User: How can a small helical binder grip a surface where exposed hydrocarbon lies among charged side chains, all of them competing with water? The target is the nucleotidase CA_C3379 from Bacillota, and the binder has 63 residues.

Target sequence: MEQLNICIDIDGTITDAYYWIDLCNSYFKTSITEKDATQYYIHKILNVPLEEYNEFYEKYKYKLHSEQKLRKDVKSVITKLSQNNNIFFVTARERDLTILTYSYLRKKEIPYDSLFILGTHHKVPTARQLNCDLFIEDNYDNALELSKAGFKVLLIDTYYNRKPLNQNIIRFYNWDEVYGIVDRLFEKSEAI

Starting binder: MKFKNDKEREFFEELVEEFEEFEERNDDYEELKEFLKELFERFLKFLKDQGHTEEEIIQIFSS

Structure prediction before any mutation:
């Protein structure tokens, strides 16, 4: 079987989706729980102006992203996938987080072929450039855009992405499901 | 990220090492953030000195 080109988002996809809650609750004096995170944009969950959230983020972005925990099984599943496939990280993070992001992946010992730090949620051009066979995401709008462009998407379940899926989007709940889903989607054809 | 040559890749990798060494000696998040900003500005300056245009620099992170 040919190598697959697997594109993987970082924040909320390989990392805990709710990493921001405790610090935001402390800073904004709120009592948000994971169940309250029913949409992607944190400032809307908190009900604070975007400018106020941006000030918080600029102050704490190093702390937030360096302290994010990997989701369970991410390292083992990605390591197994990387043995026979190309692994590309494709993140909407701003470019000034490039060094931090490389350091994070190195410290967590996550194998990959290339890292793409886009500064935008518009990932279709990058997916085309990479000949993406499968995209793994947590963001519903990103998944929807990728799927409408013809890419297969695995969407990790979160409180903020529980919306209708089309035929190109497959929801999963735990990273230990991913290898089996990849096998099912790309199983060998019988010899003709 | 695609590096045009080994010189650019090695320069970037040295910046990552500098960051990690500073991080080992320093647990102040504001100082770490300011150092990270300094290192990134050094990377941008290095790319300009190698002859990259502003548009090429933007594209390095996207390709």
């Amino acid at each position: 079987m040919e190598q697959l080109n697997i594109c993987i988002d970082i924040d909320g996809t390989i990392t805990d989706a709710y990493y921001w809650i405790d610090l935001c609750n402390s800073y904004f004096k709120t009592s948000i729980t994971e169940k309250d995170a029913t949409q992607y944009y944190i400032h809307k969950i908190l009900n604070v102006p975007l400018e106020e959230y941006n000030e918080f983020y600029e102050k704490y972005k190093y702390k937030l992203h360096s302290e994010q925990k990997l989701r369970k099984d991410v390292k083992s599943v990605i390591t197994k996938l990387s043995q026979n496939n190309n692994i590309f990280f494709v993140t909407a993070r701003e470019r000034d987080l490039t060094i931090l992001t490389y350091s994070y992946l190195r410290k967590k010992e996550i194998p990959y072929d290339s890292l793409f730090i886009l500064g935008t949620h518009h990932k279709v051009p990058t997916a085309r450039q990479l000949n993406c066979d499968l995209f793994i995401e947590d963001n519903y709008d990103n998944a929807l855009e990728l799927s409408k462009a013809g890419f297969k998407v695995l969407l990790i379940d979160t409180y903020y992405n529980r919306k209708p899926l089309n035929q190109n989007i497959i929801r999963f709940y735990n990273w230990d499901e991913v290898y089996g889903i990849v096998d099912r989607l790309f199983e060998k054809s019988e010899a003709i | 990220m695609k590096f045009k040559n080994d010189k650019e890749r090695e320069f970037f990798e040295e910046l990552v090492e500098e960051f990690e060494e500073f991080e080992e000696r320093n647990d102040d998040y504001e100082e770490l953030k300011e150092f990270l900003k300094e290192l990134f500005e050094r990377f941008l300056k290095f790319l300009k000195d190698q002859g990259h245009t502003e548009e090429e620099i933007i594209q390095i992170f996207s390709s």

Expert: In general, by covering the hydrocarbon while leaving charges either solvated or paired. Here the binder's first two helices lie over the target's Tyr62, Ile99, Leu100 and Ser103, near Arg95, Asp96, Arg106 and Lys107, and its third helix reaches the strand carrying the target's Ile117. All the structures and the effects of each substitution are inferred from computational predictions, not measured.

User: Do p.Ile58Val and p.Phe61Leu together make a better binder?

Expert: No, a worse one is predicted. In the binder's third helix, Ile58 grazes the target's Arg95, while valine makes no lasting contact. Phe61 rests on the target's Arg95 and Thr98 and forms a backbone hydrogen bond with Ile117; leucine keeps only Arg95. Smaller side chains may leave this edge loose, though their effects can't be separated.

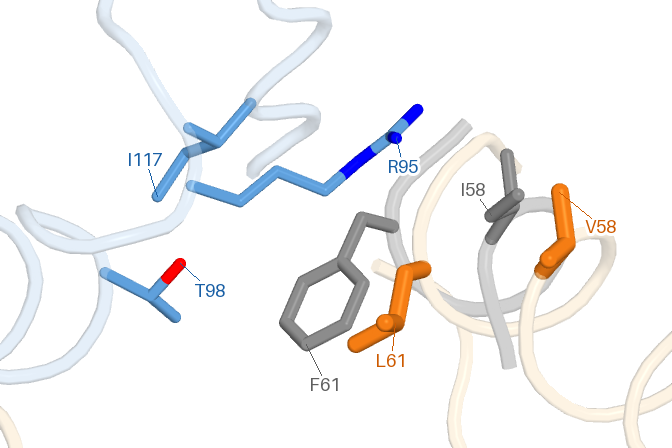
Binder substitutions p.Ile58Val and p.Phe61Leu near target Arg95, Thr98 and Ile117, with old side chains gray, new ones orange and target residues blue. Only one of the repeated predictions is pictured each time, with dashes for its possible hydrogen bonds; the discussion ignores those that don't recur across predictions.

User: Do p.Phe19Ile and p.Glu20Trp favour binding or disfavour it?

Expert: They strongly disfavour it in the model. Both sit in the binder's first helix. Isoleucine keeps phenylalanine's contacts with the target's Ile99 and Ser103 but loses Leu100. Tryptophan still hydrogen-bonds to Ser103 but cannot replace glutamate's salt bridge to the target's Arg106. The binder's Leu36 also leaves Ile99 and Leu100, so disturbed packing and altered charge pairing may both contribute.

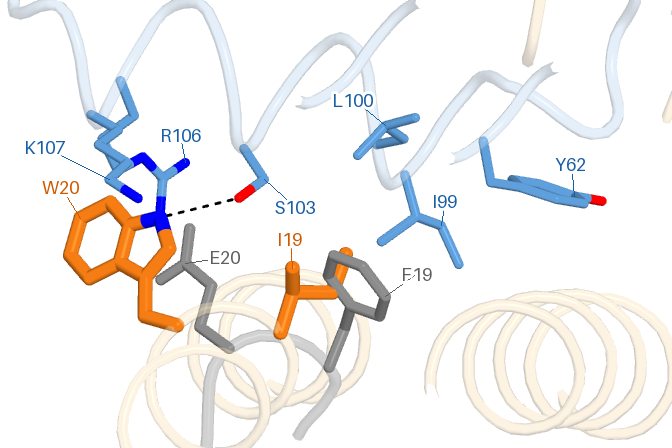
p.Phe19Ile and p.Glu20Trp beside target Ile99, Leu100, Ser103, Arg106 and Lys107.

User: What is the expected affinity change for p.Phe40Gln?

Expert: A decrease is expected. Phe40, in the binder's second helix, lies against the target's Arg95 and Asp96, whereas glutamine only brushes Arg95, Thr98 and Ile99. A flat ring probably covers this patch better than a flexible amide.

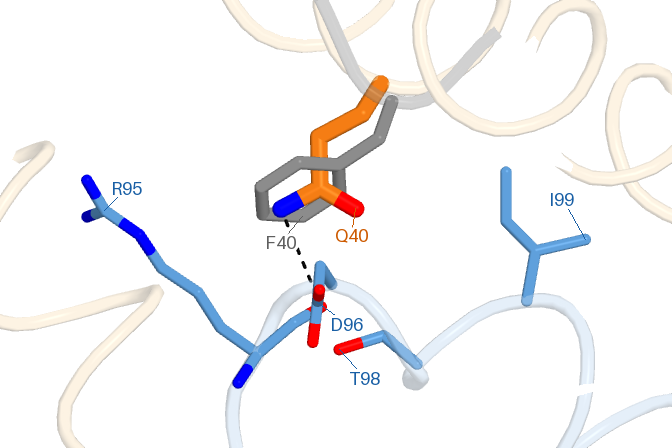
p.Phe40Gln with target Arg95, Asp96, Thr98 and Ile99.

User: I wonder whether p.Ser62Thr makes this a weaker binder.

Expert: Not weaker, just about equivalent, by prediction. The serine, near the binder's C-terminus, skims the target's Phe116, Leu118, Thr126 and Gln129. Threonine settles against Leu118, apparently too small a gain to matter. The starting design remains the current lead.

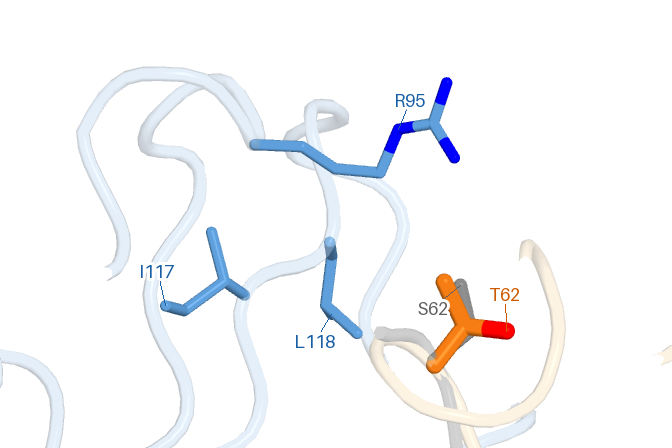
p.Ser62Thr near target Arg95, Ile117 and Leu118.

User: For p.Phe19Trp, indicate the direction of any change in binding.

Expert: No clear direction is predicted. Of the target's Ile99, Leu100 and Ser103, which phenylalanine touches, tryptophan retains only Ile99. The contacts don't explain why that costs so little.

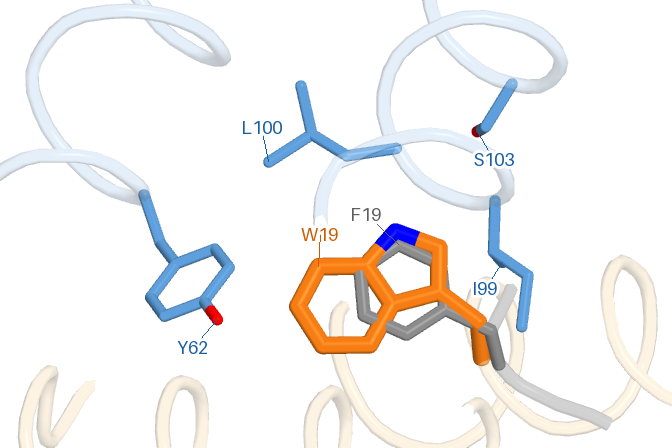
p.Phe19Trp with target Tyr62, Ile99, Leu100 and Ser103.

User: How's binding affected by p.Leu36Arg?

Expert: Very negatively, the model suggests. Leu36, in the binder's second helix, nestles among the target's Tyr62, Ile99 and Leu100. Arginine keeps only Tyr62, and the binder's Phe19 loses Leu100 too. A charged group is probably ill suited to this hydrophobic spot.

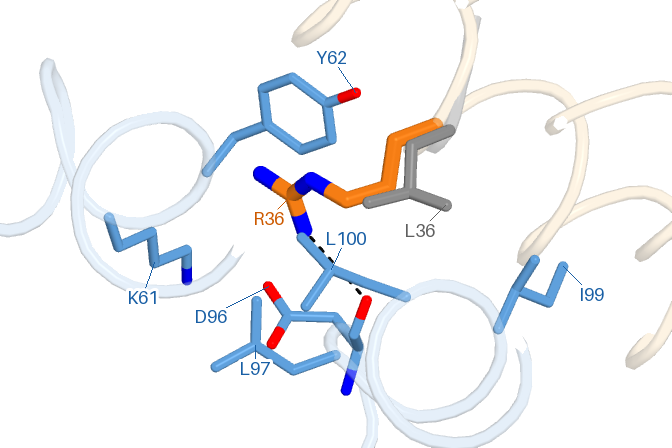
p.Leu36Arg among target Lys61, Tyr62, Asp96, Ile99 and Leu100.

User: Does p.Leu36Trp improve the binder?

Expert: No, it is predicted to be far worse. Tryptophan gives up leucine's partners for the target's Lys61, Asp96 and Leu97, hydrogen-bonding to the Asp96 backbone. Again the binder's Phe19 loses the target's Leu100. Hydrophobicity alone seems insufficient; the side chain must also fit.

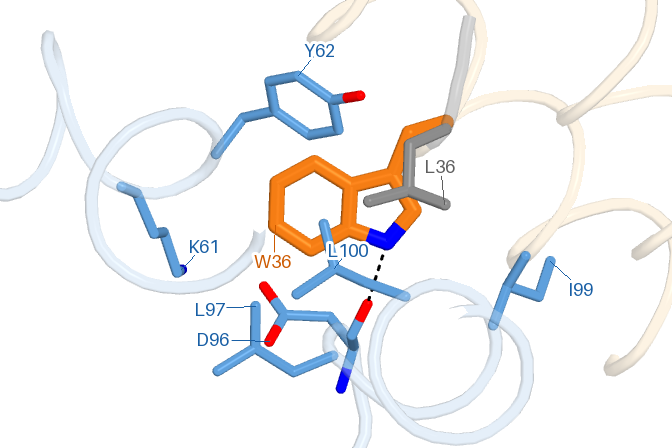
p.Leu36Trp with target Lys61, Tyr62, Asp96, Leu97, Ile99 and Leu100.

User: Does p.Leu15Trp favour binding or disfavour it?

Expert: It heavily disfavours predicted binding. Leu15, in the binder's first helix, leans on the target's Ile99, while tryptophan finds no stable partner on the target. The indole may be too bulky for leucine's place.

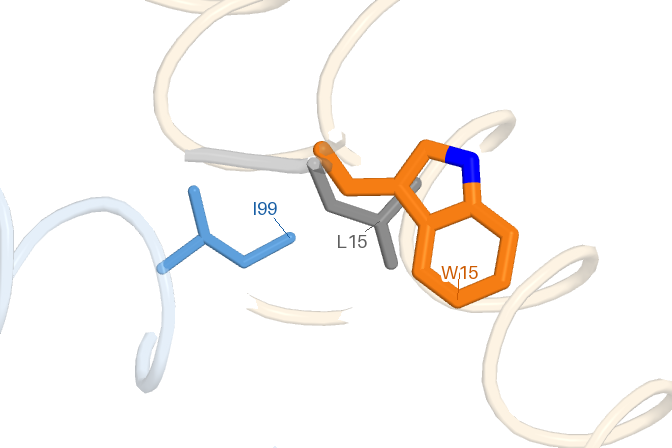
p.Leu15Trp beside target Ile99.

User: What affinity change is expected from p.Phe40Tyr?

Expert: A predicted increase. Tyrosine keeps the ring against the target's Arg95 and Asp96. Elsewhere, the binder's Leu39 gains the target's Ile99, and its Phe19 loses Ser103. The hydroxyl may suit these charged neighbours, although no new hydrogen bond appears. This variant becomes the current lead.

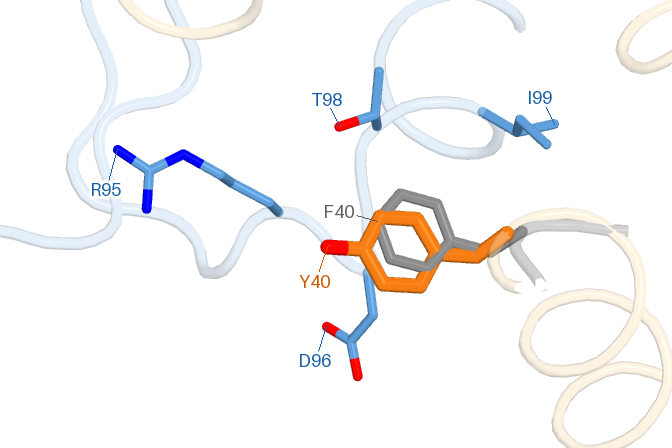
p.Phe40Tyr with target Arg95, Asp96, Thr98 and Ile99.

User: Could you say whether p.Leu15Phe with p.Phe61Asp makes a weaker binder?

Expert: Yes, a weaker one in the prediction. Phenylalanine at 15 only just reaches the target's Ile99, which leucine contacts firmly. Aspartate at 61 abandons the target's Arg95, Thr98 and Ile117 for a hydrogen bond to Ser114. The binder shifts position, and its Met1 loses a backbone bond to the target's Leu115. Either substitution could be responsible.

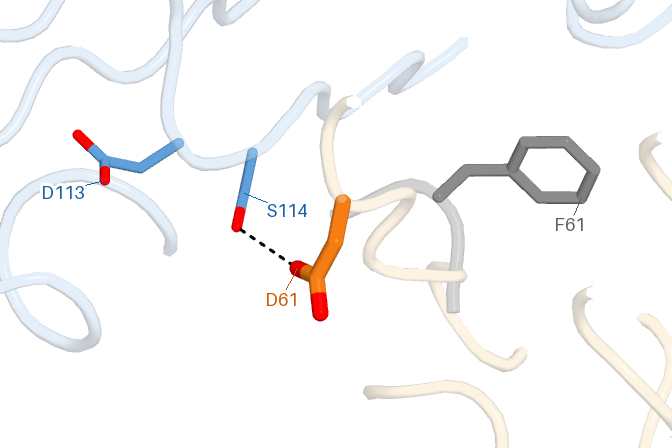
p.Phe61Asp near target Asp113 and Ser114, with the old binder superimposed on the new pose.

User: Which way does binding move with p.Leu36Ile and p.Ile58Val?

Expert: Downward: modelled binding deteriorates. Isoleucine at 36 still meets the target's Tyr62, Ile99 and Leu100, and valine at 58 grazes Arg95 as its predecessor does. These contacts don't account for the decline, and neither substitution is tested alone.

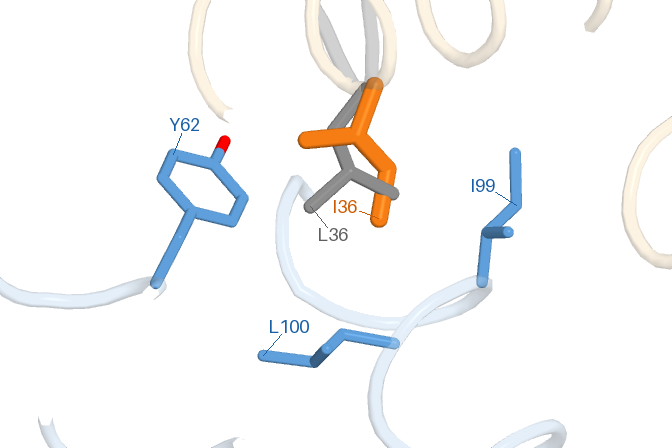
p.Leu36Ile among target Tyr62, Ile99 and Leu100.

User: How's binding affected by p.Leu32Thr?

Expert: Positively, according to the model. Both residues, in the binder's second helix, touch the target's Tyr62. With threonine, the binder's Glu23 also reaches Tyr62 and its Phe19 regains Ser103, while its Leu39 loses Ile99. The smaller side chain may let its neighbours settle around the tyrosine. The current lead now carries p.Phe40Tyr and p.Leu32Thr.

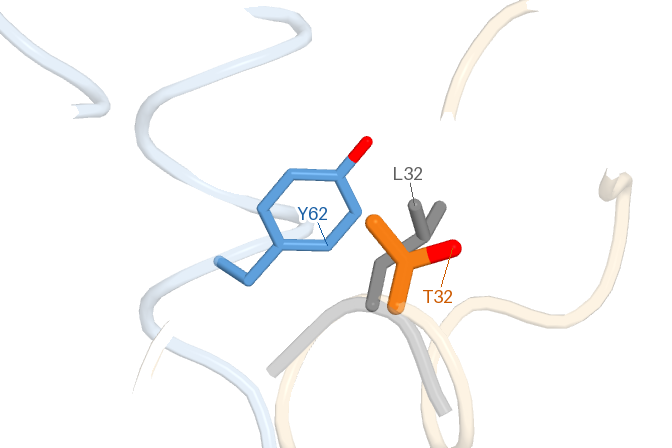
p.Leu32Thr against target Tyr62.

User: Does p.Lys33Asn make it a better binder?

Expert: No, it's predicted to be much the same. Lys33, in the binder's second helix, touches the target's Tyr62 and hydrogen-bonds to the backbone of Glu58 and Lys59. Asparagine drops only the Lys59 bond, and the binder's Glu30 gains a salt bridge to that lysine. A positive charge seems dispensable at 33.

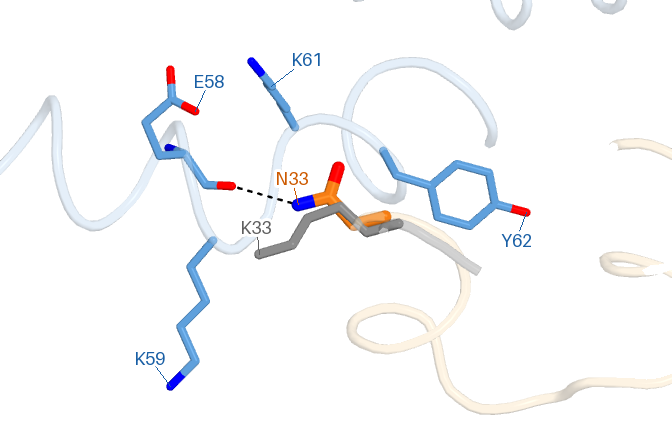
p.Lys33Asn with target Glu58, Lys59, Lys61 and Tyr62.

User: Is binding favoured or disfavoured by p.Leu39Val?

Expert: Neither, the prediction suggests. In the binder's second helix, valine meets the target's Ile99 more fully than leucine does. The binder's Val16 also gains Ile99, but its Leu15 loses it and its Phe19 loses Ser103. Packing seems merely redistributed.

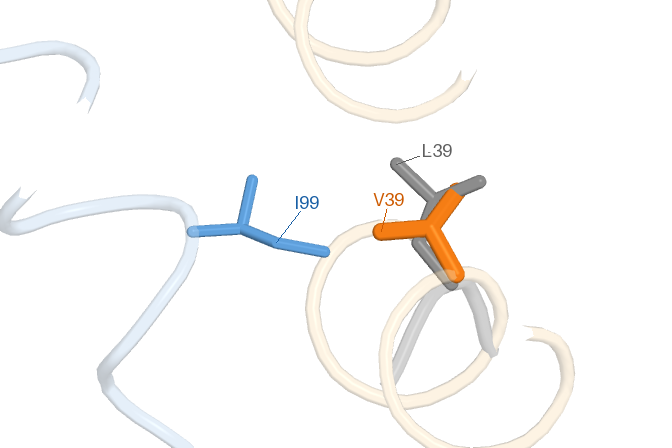
p.Leu39Val beside target Ile99.

User: What is the expected affinity change for p.Phe61Tyr?

Expert: None to speak of is expected. Tyrosine preserves the contacts with the target's Arg95 and Thr98 and the backbone bond to Ile117. Its hydroxyl finds no evident partner, so it probably acts much like phenylalanine.

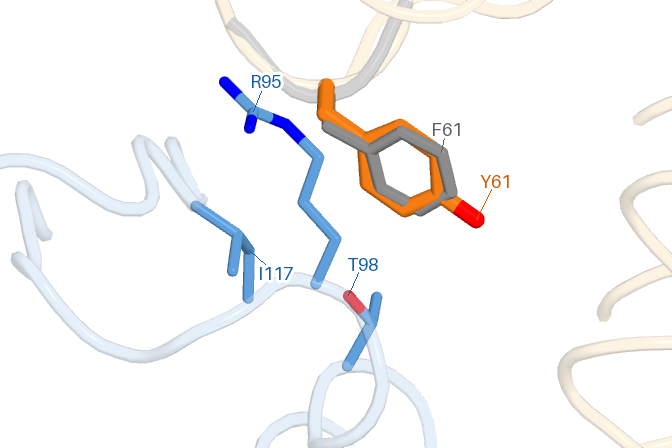
p.Phe61Tyr with target Arg95, Thr98 and Ile117.

User: I wonder whether p.Val16Asp with p.Phe61Trp weakens binding.

Expert: Yes, it is computed to be far weaker. In the binder's first helix, Val16 touches the target's Ser103; aspartate instead meets Tyr102 and forms a salt bridge with Arg106. The binder's Glu20 also loses its hold on Ser103. Tryptophan at 61 keeps the target's Arg95 and Thr98, adding a hydrogen bond to Thr98, but only touches Ile117, without the backbone bond. The new polar contacts apparently don't repay the losses, though the blame can't be divided.

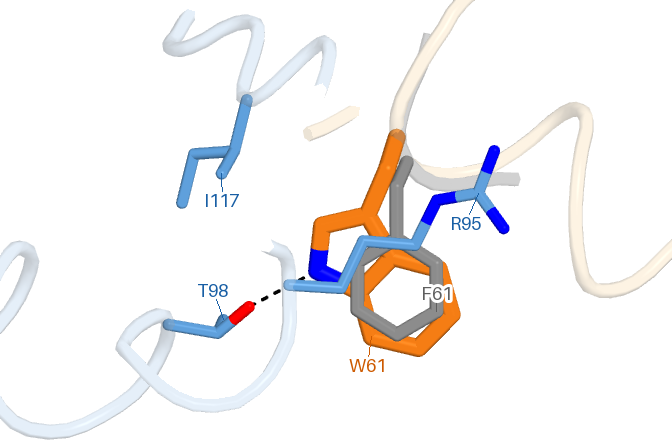
p.Phe61Trp with target Arg95, Thr98 and Ile117.

User: For p.Glu20Asp with p.Lys33Gln, indicate the direction of any change.

Expert: Upward: predicted binding improves. Aspartate keeps glutamate's hydrogen bond to the target's Ser103 and salt bridge to Arg106, and adds a bridge to Lys107. The binder's Glu17 also pairs with Arg106. Glutamine at 33 stays against the target's Tyr62, hydrogen-bonding to the backbone of Glu58 and Tyr62 rather than Glu58 and Lys59. Fuller charge pairing may help, but neither substitution can take sole credit. Both join the current lead.

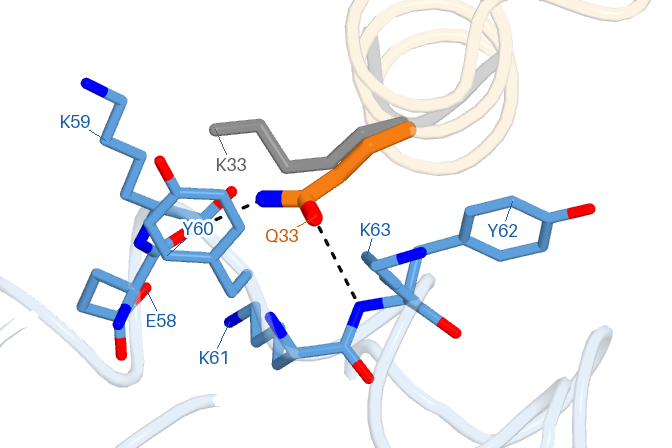
p.Lys33Gln beside target residues Glu58 through Lys63.

User: How's binding affected by p.Tyr40Glu?

Expert: Negatively, in the model. Glutamate stays near the target's Asp96, touches Ile99 and hydrogen-bonds to the backbone of Thr98 and Ile99, but loses Arg95. As with glutamine, losing the ring probably hurts, and an acid beside Asp96 may add repulsion. The current lead stands.

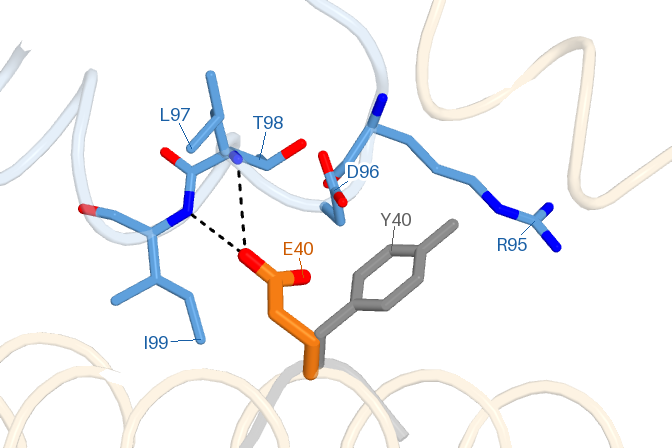
p.Tyr40Glu with target residues Arg95 through Ile99.

User: Which design comes out best overall?

Expert: The one carrying p.Glu20Asp, p.Leu32Thr, p.Lys33Gln and p.Phe40Tyr. It is predicted to bind far better than the start, with a confidently modelled interface.

Final binder: MKFKNDKEREFFEELVEEFDEFEERNDDYEETQEFLKELYERFLKFLKDQGHTEEEIIQIFSS

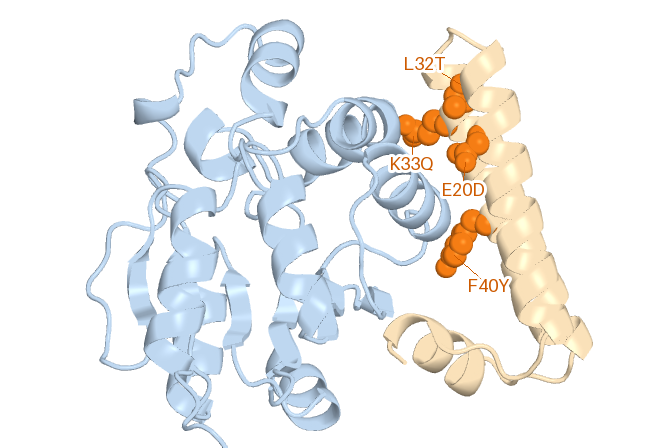
The final complex, with the target pale blue, the binder pale orange and side chains that differ from the start as orange spheres.

User: So what does this target want from a binder?

Expert: The predictions favour a closely fitted hydrophobic centre over the target's Ile99 and Leu100, supplied by the binder's Phe12, Leu15, Phe19 and Leu36. Leucine does best among the residues tried at 15 and 36, while 19 tolerates tryptophan. They also favour rings beside the target's Arg95: tyrosine at binder position 40, and phenylalanine or tyrosine at 61, with its backbone bond to the target's Ile117 intact.

Around that centre, the favoured design is polar. The binder's Glu17, Asp20 and Glu23 pair with the target's Arg106 and Lys107, while its Tyr29, small Thr32 and Gln33 surround the target's Tyr62. Asp20 and Gln33 are supported only as a pair.

The predictions argue against tryptophan at binder positions 15 or 36, arginine at 36, and glutamine or glutamate at 40. In these steps, a new hydrogen bond does not make up for displacing a well-fitted leucine or ring.